# Reading a helical binder against the myosin essential light chain

One glutamate stands out on this target: the starting binder meets it with two arginines and a tyrosine. The target is the essential light chain of myosin from the lancelet *Branchiostoma*, a protein that braces the lever arm of the myosin motor. The binder is a 94-residue helical miniprotein.

Everything below, structures and outcomes alike, was computed by models and not measured at the bench.

Target sequence: MAEIEQSMIDEMKDGFPLFDNKGDGKIDGAQLGDVLRSFGLNPSNAEVEKIAKANEGKRLSFDDYLAIHKQVLGQGEVGSYEDFFEGLKLFDKEGTGLISGAELRHVLATLGEKLTEAQVDELMAGGGGQEDAEGNVNYDTFAKYLMLG

Starting binder sequence: SMLDYAEKVAKLMKNKTDENRGEVEKEIRKVAREVRAYLLKFIDEKGVTDPKKRKRQLKILARLFIWKVLDRFEDPRKAGFYYLFLLMREILGN

Backbone model:
């Protein structure tokens, strides 16, 4: 994982006080799972437990938190979006990372929830569901859009 | 109160049938609007007046809410990604 965009750092700085229950500019190590996930990361429950134990009893400054954020970001993506992502892979037999818009609509209409055409239209209208010039959707981008916003 | 809303949404999602699907969606949209109001009140009570900062904080708290809904499921895949998407959009006001 590369450097964190400054705009993301600024967003995190704005949100950090939401978790500062003592008003001292710091957060509890016990909150790290909630904070990481609130800022868009998807660590597994096991990873959260490990990180929380390593920071047990500590009050963490924003700089302390940012170091942890970078560590988790560098470990790659884990969690519930991977289960959805694996489902979409069944339709990408050639391993391109792409699925046609038509196939994606079919999957959404038949997989689990049995979405109506109107519900599918609403999902596809989001930024993550945009088709390229050949009518294909990057389903990793789409899955992340649906799970993380 | 965030946890109370998360439990309410999860219960609606778990009780969905083919027959009540439209009513469940309507109730989830209603709860999402209540959550939006609750989160904005919390943000406003902290003295945040800048519209850009207010919007960022709402998004952060909305993500937290989504995770609290997911926590109510032993298997988060059963939560239904359409309803999670709907929640996020309604809370953010898109």
């Amino acid at each position: 994982m590369a450097e964190i965009e400054q705009s993301m750092i600024d967003e995190m700085k704005d949100g950090f006080p939401l978790f500062d229950n003592k008003g001292d500019g710091k957060i509890d190590g016990a909150q790290l799972g909630d904070v990481l996930r609130s800022f868009g990361l998807n660590p597994s429950n096991a990873e959260v437990e490990k990180i929380a134990k390593a920071n047990e009893g500590k009050r963490l400054s924003f700089d302390d938190y940012l170091a942890i954020h970078k560590q988790v970001l560098g470990q790659g993506e884990v969690g519930s979006y991977e289960d959805f992502f694996e489902g979409l892979k069944l339709f990408d037999k050639e391993g391109t990372g792409l699925i046609s818009g038509a196939e994606l609509r079919h999957v959404l209409a038949t997989l689990g929830e049995k979405l109506t055409e109107a519900q599918v239209d609403e999902l596809m209208a989001g930024g993550g569901g945009q088709e390229d010039a050949e009518g294909n959707v990057n389903y990793d981008t789409f899955a992340k859009y649906l799970m993380l916003g | 109160s965030m946890l109370d809303y998360a439990e309410k949404v999860a219960k609606l999602m778990k009780n969905k049938t083919d027959e009540n699907r439209g009513e469940v969606e309507k109730e989830i949209r209603k709860v999402a609007r209540e959550v939006r109001a609750y989160l904005l009140k919390f943000i406003d009570e902290k003295g945040v007046t800048d519209p850009k900062k207010r919007k960022r904080q709402l998004k952060i708290l909305a993500r937290l809410f989504i995770w609290k809904v997911l926590d109510r499921f032993e298997d988060p895949r059963k939560a239904g990604f359409y309803y999670l998407f709907l929640l996020m959009r309604e809370i953010l006001g898109n």

That glutamate is the target's Glu122. In the starting model, Arg29 on the binder's helix 2 and Arg89 on helix 4 formed salt bridges with it, and the binder's Tyr82 added a hydrogen bond. Helix 3 lay along a second region, where Ile60 packed among the target's Leu18, Phe19, Ser38 and Phe39, and basic residues paired with Glu11, Asp14 and Asp34. Each design below was compared with the reference, meaning the best design so far.

## 1. Glu25Phe

Glu25 sits on the binder's helix 2. It hydrogen-bonded to the target's Gln119 but also lay close to Glu122, which carries the same negative charge. The predicted outcome of Glu25Phe was no real change in binding, so the reference stayed as it was. Phe25 only grazed Gln119. Losing a hydrogen bond and losing a repulsion may roughly have cancelled out.

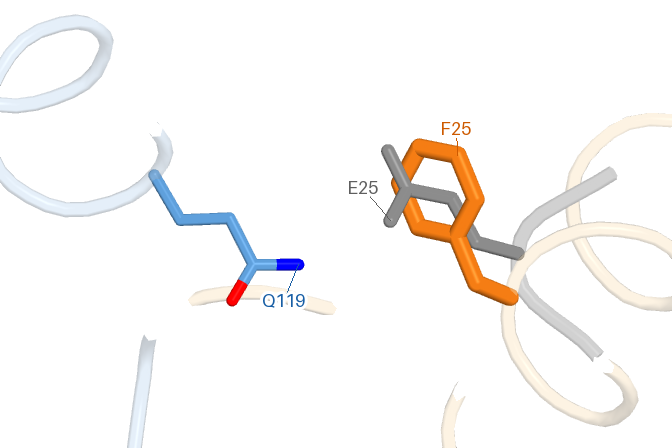
Glu25Phe beside the target's Gln119, with the old side chain in gray, the new one in orange and the target in blue. These views use one predicted model apiece and draw its polar contacts as dashes; the text follows the consensus of the predictions, so the two can differ.

## 2. Arg77Gln

Arg77 lies in the loop before helix 4, where it packed on the target's Asp83 and formed a salt bridge with it. When Arg77Gln was introduced into the reference, predicted binding held steady, and the mutation was not carried forward. Gln77 made no lasting contact with the target. Glutamine has no charge to offer Asp83, yet the prediction barely registered the loss, which suggests that this salt bridge contributed little.

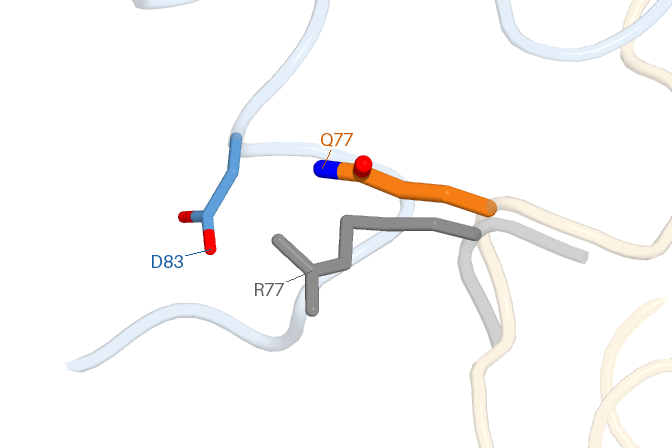
Arg77Gln near the target's Asp83.

## 3. Ile66Arg

Ile66, on helix 3, had no steady contact with the target. The model's verdict on Ile66Arg was that it was probably a better binder, and the design became the new reference. The side chain of Arg66 hydrogen-bonded to the backbone of the target's Met147 and packed against that residue. A long, polar side chain probably found a partner that isoleucine could not. Because this mutation was made alone, the predicted gain belongs to it.

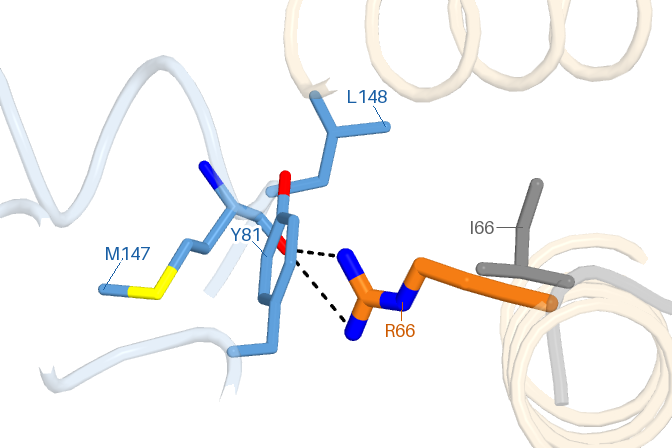
Ile66Arg near the target's Tyr81, Met147 and Leu148.

## 4. Arg21Ile + Trp67Tyr

Arg21, on helix 2, packed on the target's Thr116. Trp67, on helix 3, packed on the target's Arg37. With both mutations in place, the binder was predicted to hold the target just as the reference did, so neither was kept. Ile21 made only slight contact with Gln119. Tyr67 still packed on Arg37 and gained hydrogen bonds to Arg37 and Asn45. Keeping an aromatic ring at position 67 may have helped to preserve binding.

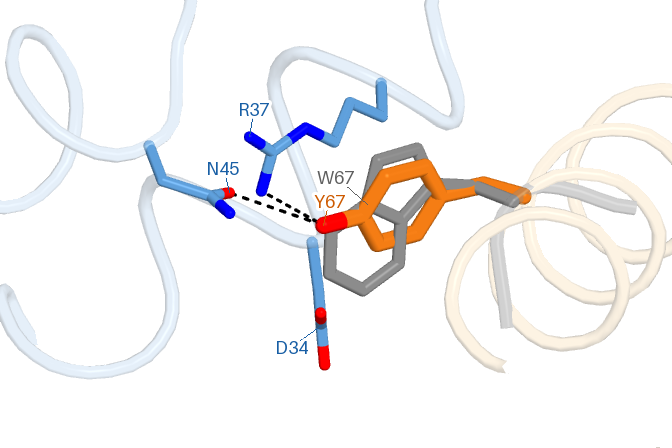
Trp67Tyr near the target's Asp34, Arg37 and Asn45.

## 5. Ile60Arg + Leu64Phe

Both residues are on helix 3. Ile60 packed on the target's Glu11, Leu18, Ser38 and Phe39, while Leu64 packed on Phe19, Asp34 and Ser38. When this pair went into the binder, predicted affinity fell steeply, and the reference was unchanged. The model could no longer place either new side chain with confidence. A charged arginine is a likely misfit beside Leu18 and Phe39, but the pair was not separated, so the blame cannot be assigned.

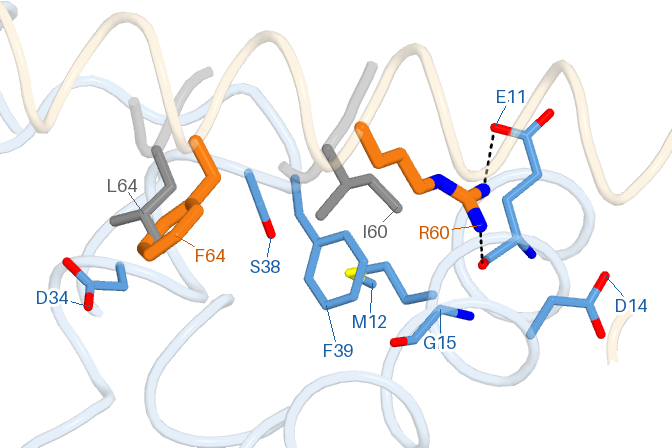
Ile60Arg and Leu64Phe near the target's Glu11, Met12, Asp14, Gly15, Asp34, Ser38 and Phe39.

## 6. Lys53Phe + Phe81Trp

Lys53, at the start of helix 3, packed on the target's Asp14. Phe81, at the start of helix 4, packed on the target's Phe84, Phe85, Leu108, Glu113 and Leu115, and its backbone hydrogen-bonded to Glu113. The predicted outcome was a loss of binding, and both mutations were dropped. Phe53 still packed on Asp14. Trp81 reached more residues, including Tyr81, Leu123 and Leu146, but the backbone bond to Glu113 was gone. That lost bond may be part of the cost.

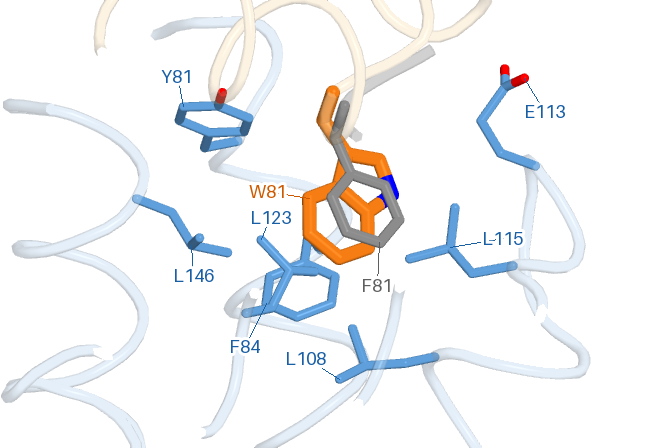
Phe81Trp near the target's Tyr81, Phe84, Leu108, Glu113, Leu115, Leu123 and Leu146.

## 7. Phe42Ile + Gln57Thr

Phe42, on helix 2, packed on the target's Leu18. Gln57, on helix 3, packed there too, and its side chain hydrogen-bonded to the backbone of Asp14. When the two mutations were introduced into the reference, predicted binding declined heavily, and the reference stood. Ile42 had no steady contact. Thr57 kept Leu18 but lost the bond to Asp14, perhaps because threonine is shorter than glutamine. Which mutation did more harm is unknown.

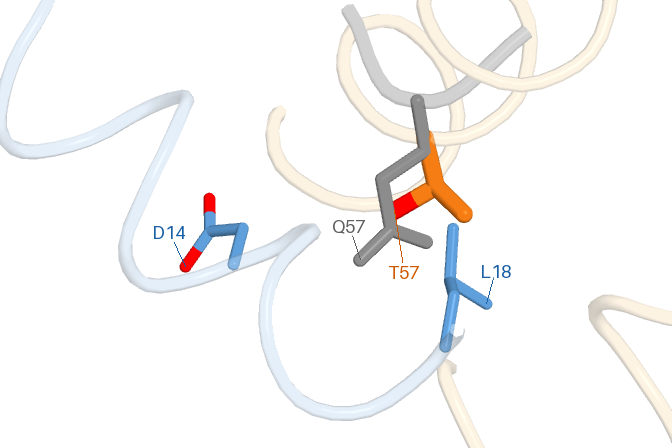
Gln57Thr near the target's Asp14 and Leu18.

## 8. Arg21Asn + Leu84Pro

Arg21 still packed on the target's Thr116, and Leu84, on helix 4, packed on the target's Tyr81. The model rated this pair as probably a better binder, and the design became the new reference. Neither new residue explains that directly: Asn21 had no steady contact, and Pro84 only brushed Tyr81. The changes came elsewhere. Arg56 now packed on Asp10, Arg63 on Leu148, and Arg66 added a hydrogen bond to the backbone of Leu146, while Leu64 lost its packing on Phe19 and Ser38. The contacts do not show how the mutations led to this.

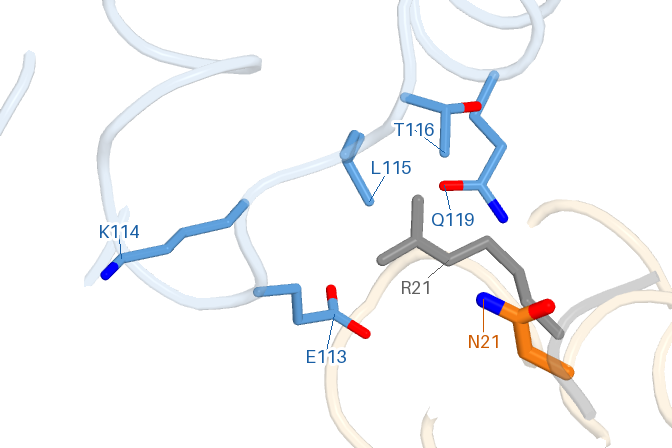
Arg21Asn near the target's Glu113, Lys114, Leu115, Thr116 and Gln119.

## 9. Arg77Lys + Ala79Val

Both positions are in the loop before helix 4. Arg77 packed on the target's Gly79 and formed a salt bridge with Asp83, while Ala79 made slight contact with Glu113. This version was predicted to bind the target more tightly, and it became the new reference. Lys77 kept the salt bridge and Gly79, and also packed on Ser80. Val79 touched Glu113 no more firmly than alanine had. Lysine's preserved positive charge suits Asp83, but these small differences hardly account for the gain, and the two mutations were not tested apart.

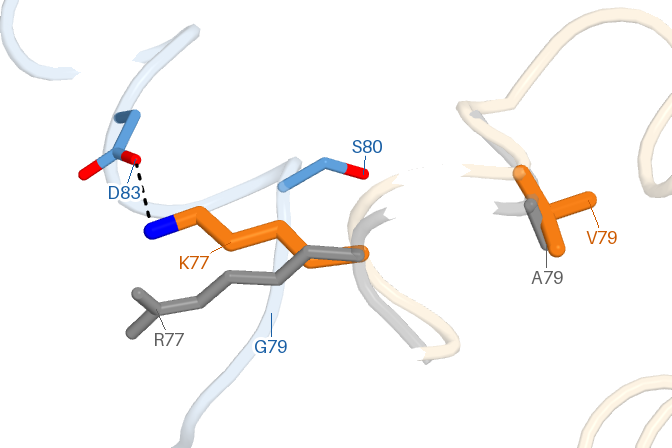
Arg77Lys and Ala79Val near the target's Gly79, Ser80 and Asp83.

## 10. Ile60Phe + Tyr82Phe

Ile60 packed on the target's Glu11, Leu18, Phe19 and Phe39. Tyr82, on helix 4, packed on Leu115, Gln119 and Leu123, hydrogen-bonded to Glu122, and made a backbone bond to Glu113. With the pair in the binder, predicted affinity fell, and the reference was kept. Phe60 lost Leu18 and Phe19 while picking up Gly15 and Ser38. Phe82 stayed packed but lost both hydrogen bonds. Phenylalanine has no hydroxyl group with which to bond Glu122, a plausible part of the cost. Nearby, Arg63 also lost its salt bridge with Glu11.

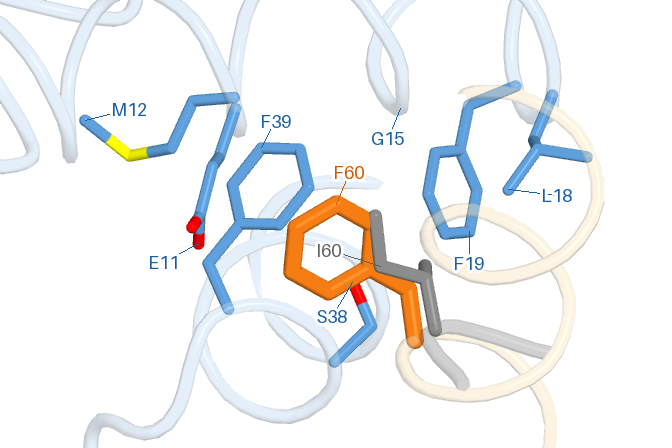
Ile60Phe near the target's Glu11, Met12, Gly15, Leu18, Phe19, Ser38 and Phe39.

## 11. Trp67Arg + Tyr82Phe

Trp67 packed on the target's Arg37, and Tyr82 had the same contacts as before. The predicted outcome was a loss of binding, so the reference did not change. Arg67 still packed on Arg37 and hydrogen-bonded to Asn45, but it set two positive charges side by side. Phe82 kept its packing and its backbone bond to Glu113, and lost only the hydrogen bond to Glu122. Either the repulsion or the missing hydroxyl could have contributed.

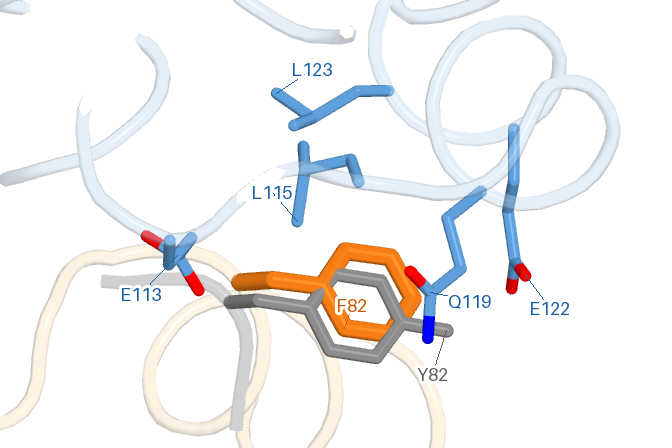
Tyr82Phe near the target's Glu113, Leu115, Gln119, Glu122 and Leu123.

## 12. Ile60Phe + Phe81Met

Ile60 had the packing described in design 10. Phe81 packed on the target's Tyr81, Phe84, Leu108 and Leu146, with its backbone bonded to Glu113. When both mutations were introduced into the reference, predicted binding declined sharply, and neither was kept. Phe60 again lost Leu18 and Phe19. Met81 held the backbone bond but lost Tyr81 and Leu146. The larger ring at position 60 may fit poorly, though its partner mutation could share the blame.

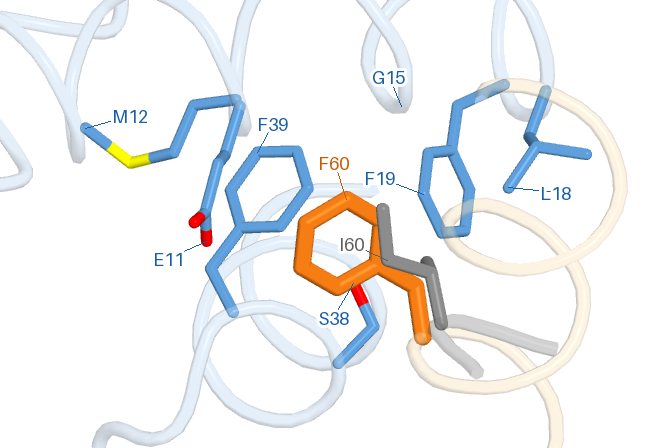
Ile60Phe near the target's Glu11, Met12, Gly15, Leu18, Phe19, Ser38 and Phe39.

## 13. Arg66Glu + Phe85Leu

The side chain of Arg66 hydrogen-bonded to the backbone of the target's Leu146 and Met147. Phe85, on helix 4, packed on Glu122, Leu123, Tyr145 and Leu146. The model marked this pair as probably a much worse binder, and the reference remained. Glu66 made no steady contact, and Leu85 kept only Leu123 and Leu146. Tyr82 also lost its hydrogen bond to Glu122. Leucine is smaller than phenylalanine and probably covers less of the surface, but the loss cannot be divided between the two mutations.

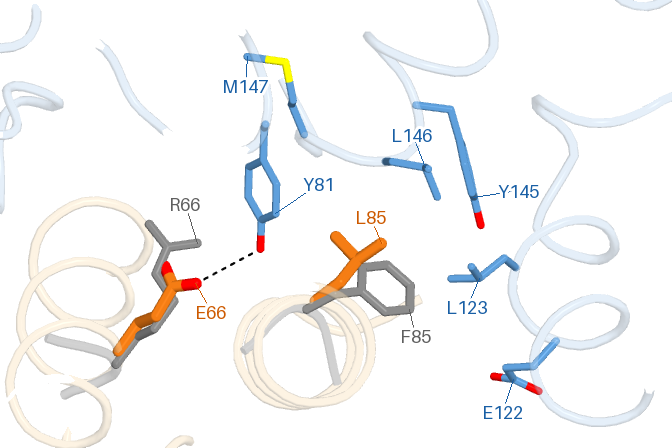
Arg66Glu and Phe85Leu near the target's Tyr81, Glu122, Leu123, Tyr145, Leu146 and Met147.

## 14. Leu61Ala + Leu64Tyr

On helix 3, Leu61 packed on the target's Leu18 and Leu64 on Asp34. This design was predicted to bind the target just like the reference, which therefore stayed in place. Ala61 scarcely reached Leu18, while Tyr64 still packed on Asp34. Phe42 now packed on Leu18 and Trp67 on Asp34, and these contacts may have made up for the trimmed leucine.

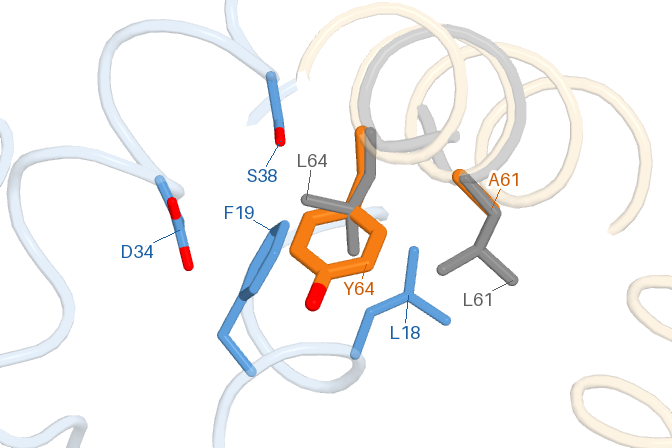
Leu61Ala and Leu64Tyr near the target's Leu18, Phe19, Asp34 and Ser38.

## 15. Phe81Leu + Arg89Glu

Phe81 had the contacts described in design 12. Arg89, on helix 4, packed on the target's Glu122 and formed a salt bridge with it. With this pair in the binder, predicted affinity for the target rose, and the design became the new reference. Leu81 packed on Ser80, Tyr81 and Phe84 and kept the backbone bond to Glu113. Glu89 gave up the salt bridge but hydrogen-bonded to Tyr145 and packed on it. Arg66 also gained a hydrogen bond to the target's Tyr81. These new polar contacts may outweigh the lost salt bridge, though neither mutation can claim the gain alone.

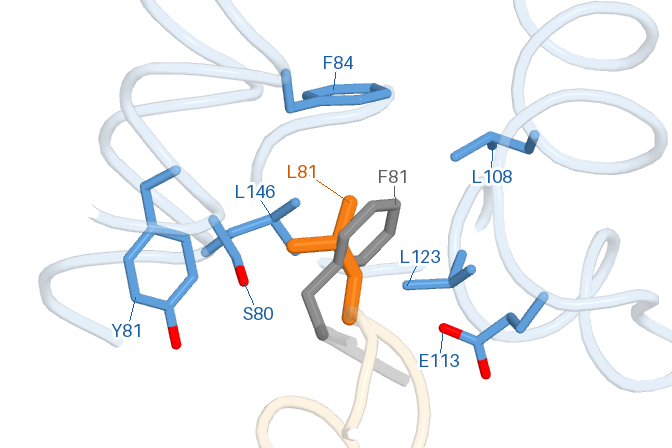
Phe81Leu near the target's Ser80, Tyr81, Phe84, Leu108, Glu113, Leu123 and Leu146.

## 16. Lys59Arg + Tyr82Ile

The side chain of Lys59, on helix 3, hydrogen-bonded to the backbone of the target's Gly149. Tyr82 packed on Leu115, Gln119, Glu122 and Leu123, and kept its hydrogen bonds to Glu122 and, through its backbone, Glu113. The predicted outcome was a loss of binding, and the reference was unchanged. Arg59 left Gly149 for a salt bridge with Glu11. Ile82 kept the backbone bond but lost Glu122 entirely, as might be expected of a side chain with no polar group.

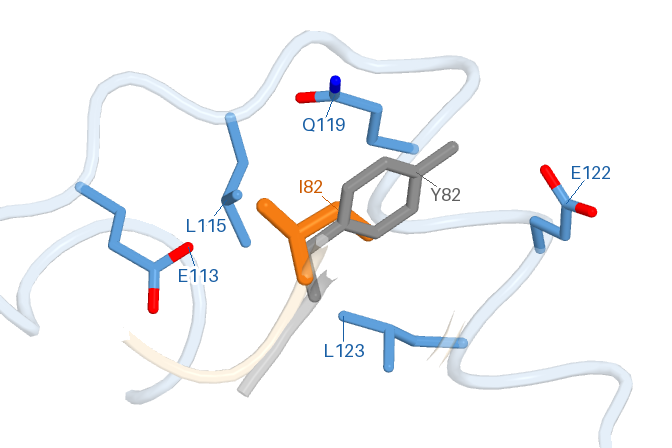
Tyr82Ile near the target's Glu113, Leu115, Gln119, Glu122 and Leu123.

## The final design

The best design overall was the one from design 15. It carries Ile66Arg, Arg21Asn, Leu84Pro, Arg77Lys, Ala79Val, Phe81Leu and Arg89Glu, and was predicted to bind far better than the starting binder, with a confidently modelled interface.

Final binder sequence: SMLDYAEKVAKLMKNKTDENNGEVEKEIRKVAREVRAYLLKFIDEKGVTDPKKRKRQLKILARLFRWKVLDRFEDPKKVGLYYPFLLMEEILGN

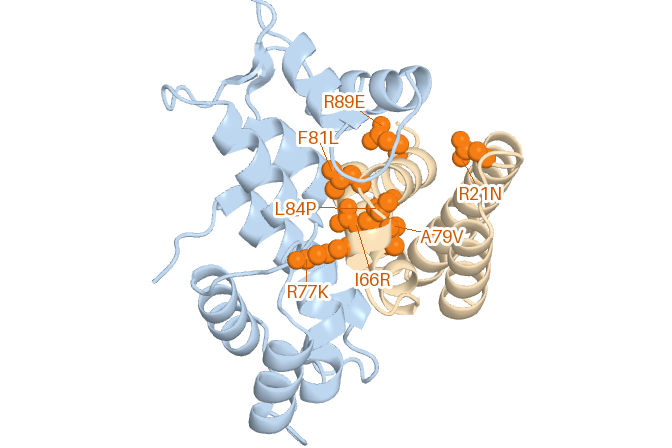
The whole final complex, with the target in pale blue, the binder in pale orange and the side chains that differ from the start as orange spheres.

## What this target wants from a binder

The predictions favor a tyrosine at position 82, packed on the target's Leu115, Gln119 and Leu123 and bonded to Glu122. Phenylalanine (twice) and isoleucine each lost that bond and ended in weaker predicted binders, though always alongside a second mutation.

Position 66 favors arginine, which reaches the backbone near the target's C-terminus. This is the clearest lesson, because the predicted gain came from a single mutation. Glutamate there appeared in a much weaker design, together with the loss of Phe85's broad aromatic packing.

Position 60 favors isoleucine, a compact greasy side chain between Leu18 and Phe39. Designs with phenylalanine or arginine there all fared worse, again with partner mutations. Phe42 and Gln57 are best left alone around Leu18 and Asp14, since changing them together was costly.

At position 81, leucine was part of a predicted gain, while tryptophan and methionine appeared in losing pairs. Position 67 seems to want an aromatic ring against Arg37: tyrosine was tolerated, while arginine, which brings like charges together, was in a weaker design.

The target's acidic patches suit basic partners, such as Arg56 for Asp14, Arg63 for Glu11, Lys68 for Asp34 and Arg29 for Glu122, although none of these four was varied. Not every charge pair matters equally. The salt bridge to Asp83 could be lost without a predicted penalty, and the one from Arg89 was given up in a design that improved. Positions 25 and 21 also look forgiving. What to avoid, on these predictions, is bulk or charge at position 60, a second positive charge beside Arg37, and anything at position 82 that cannot bond to Glu122.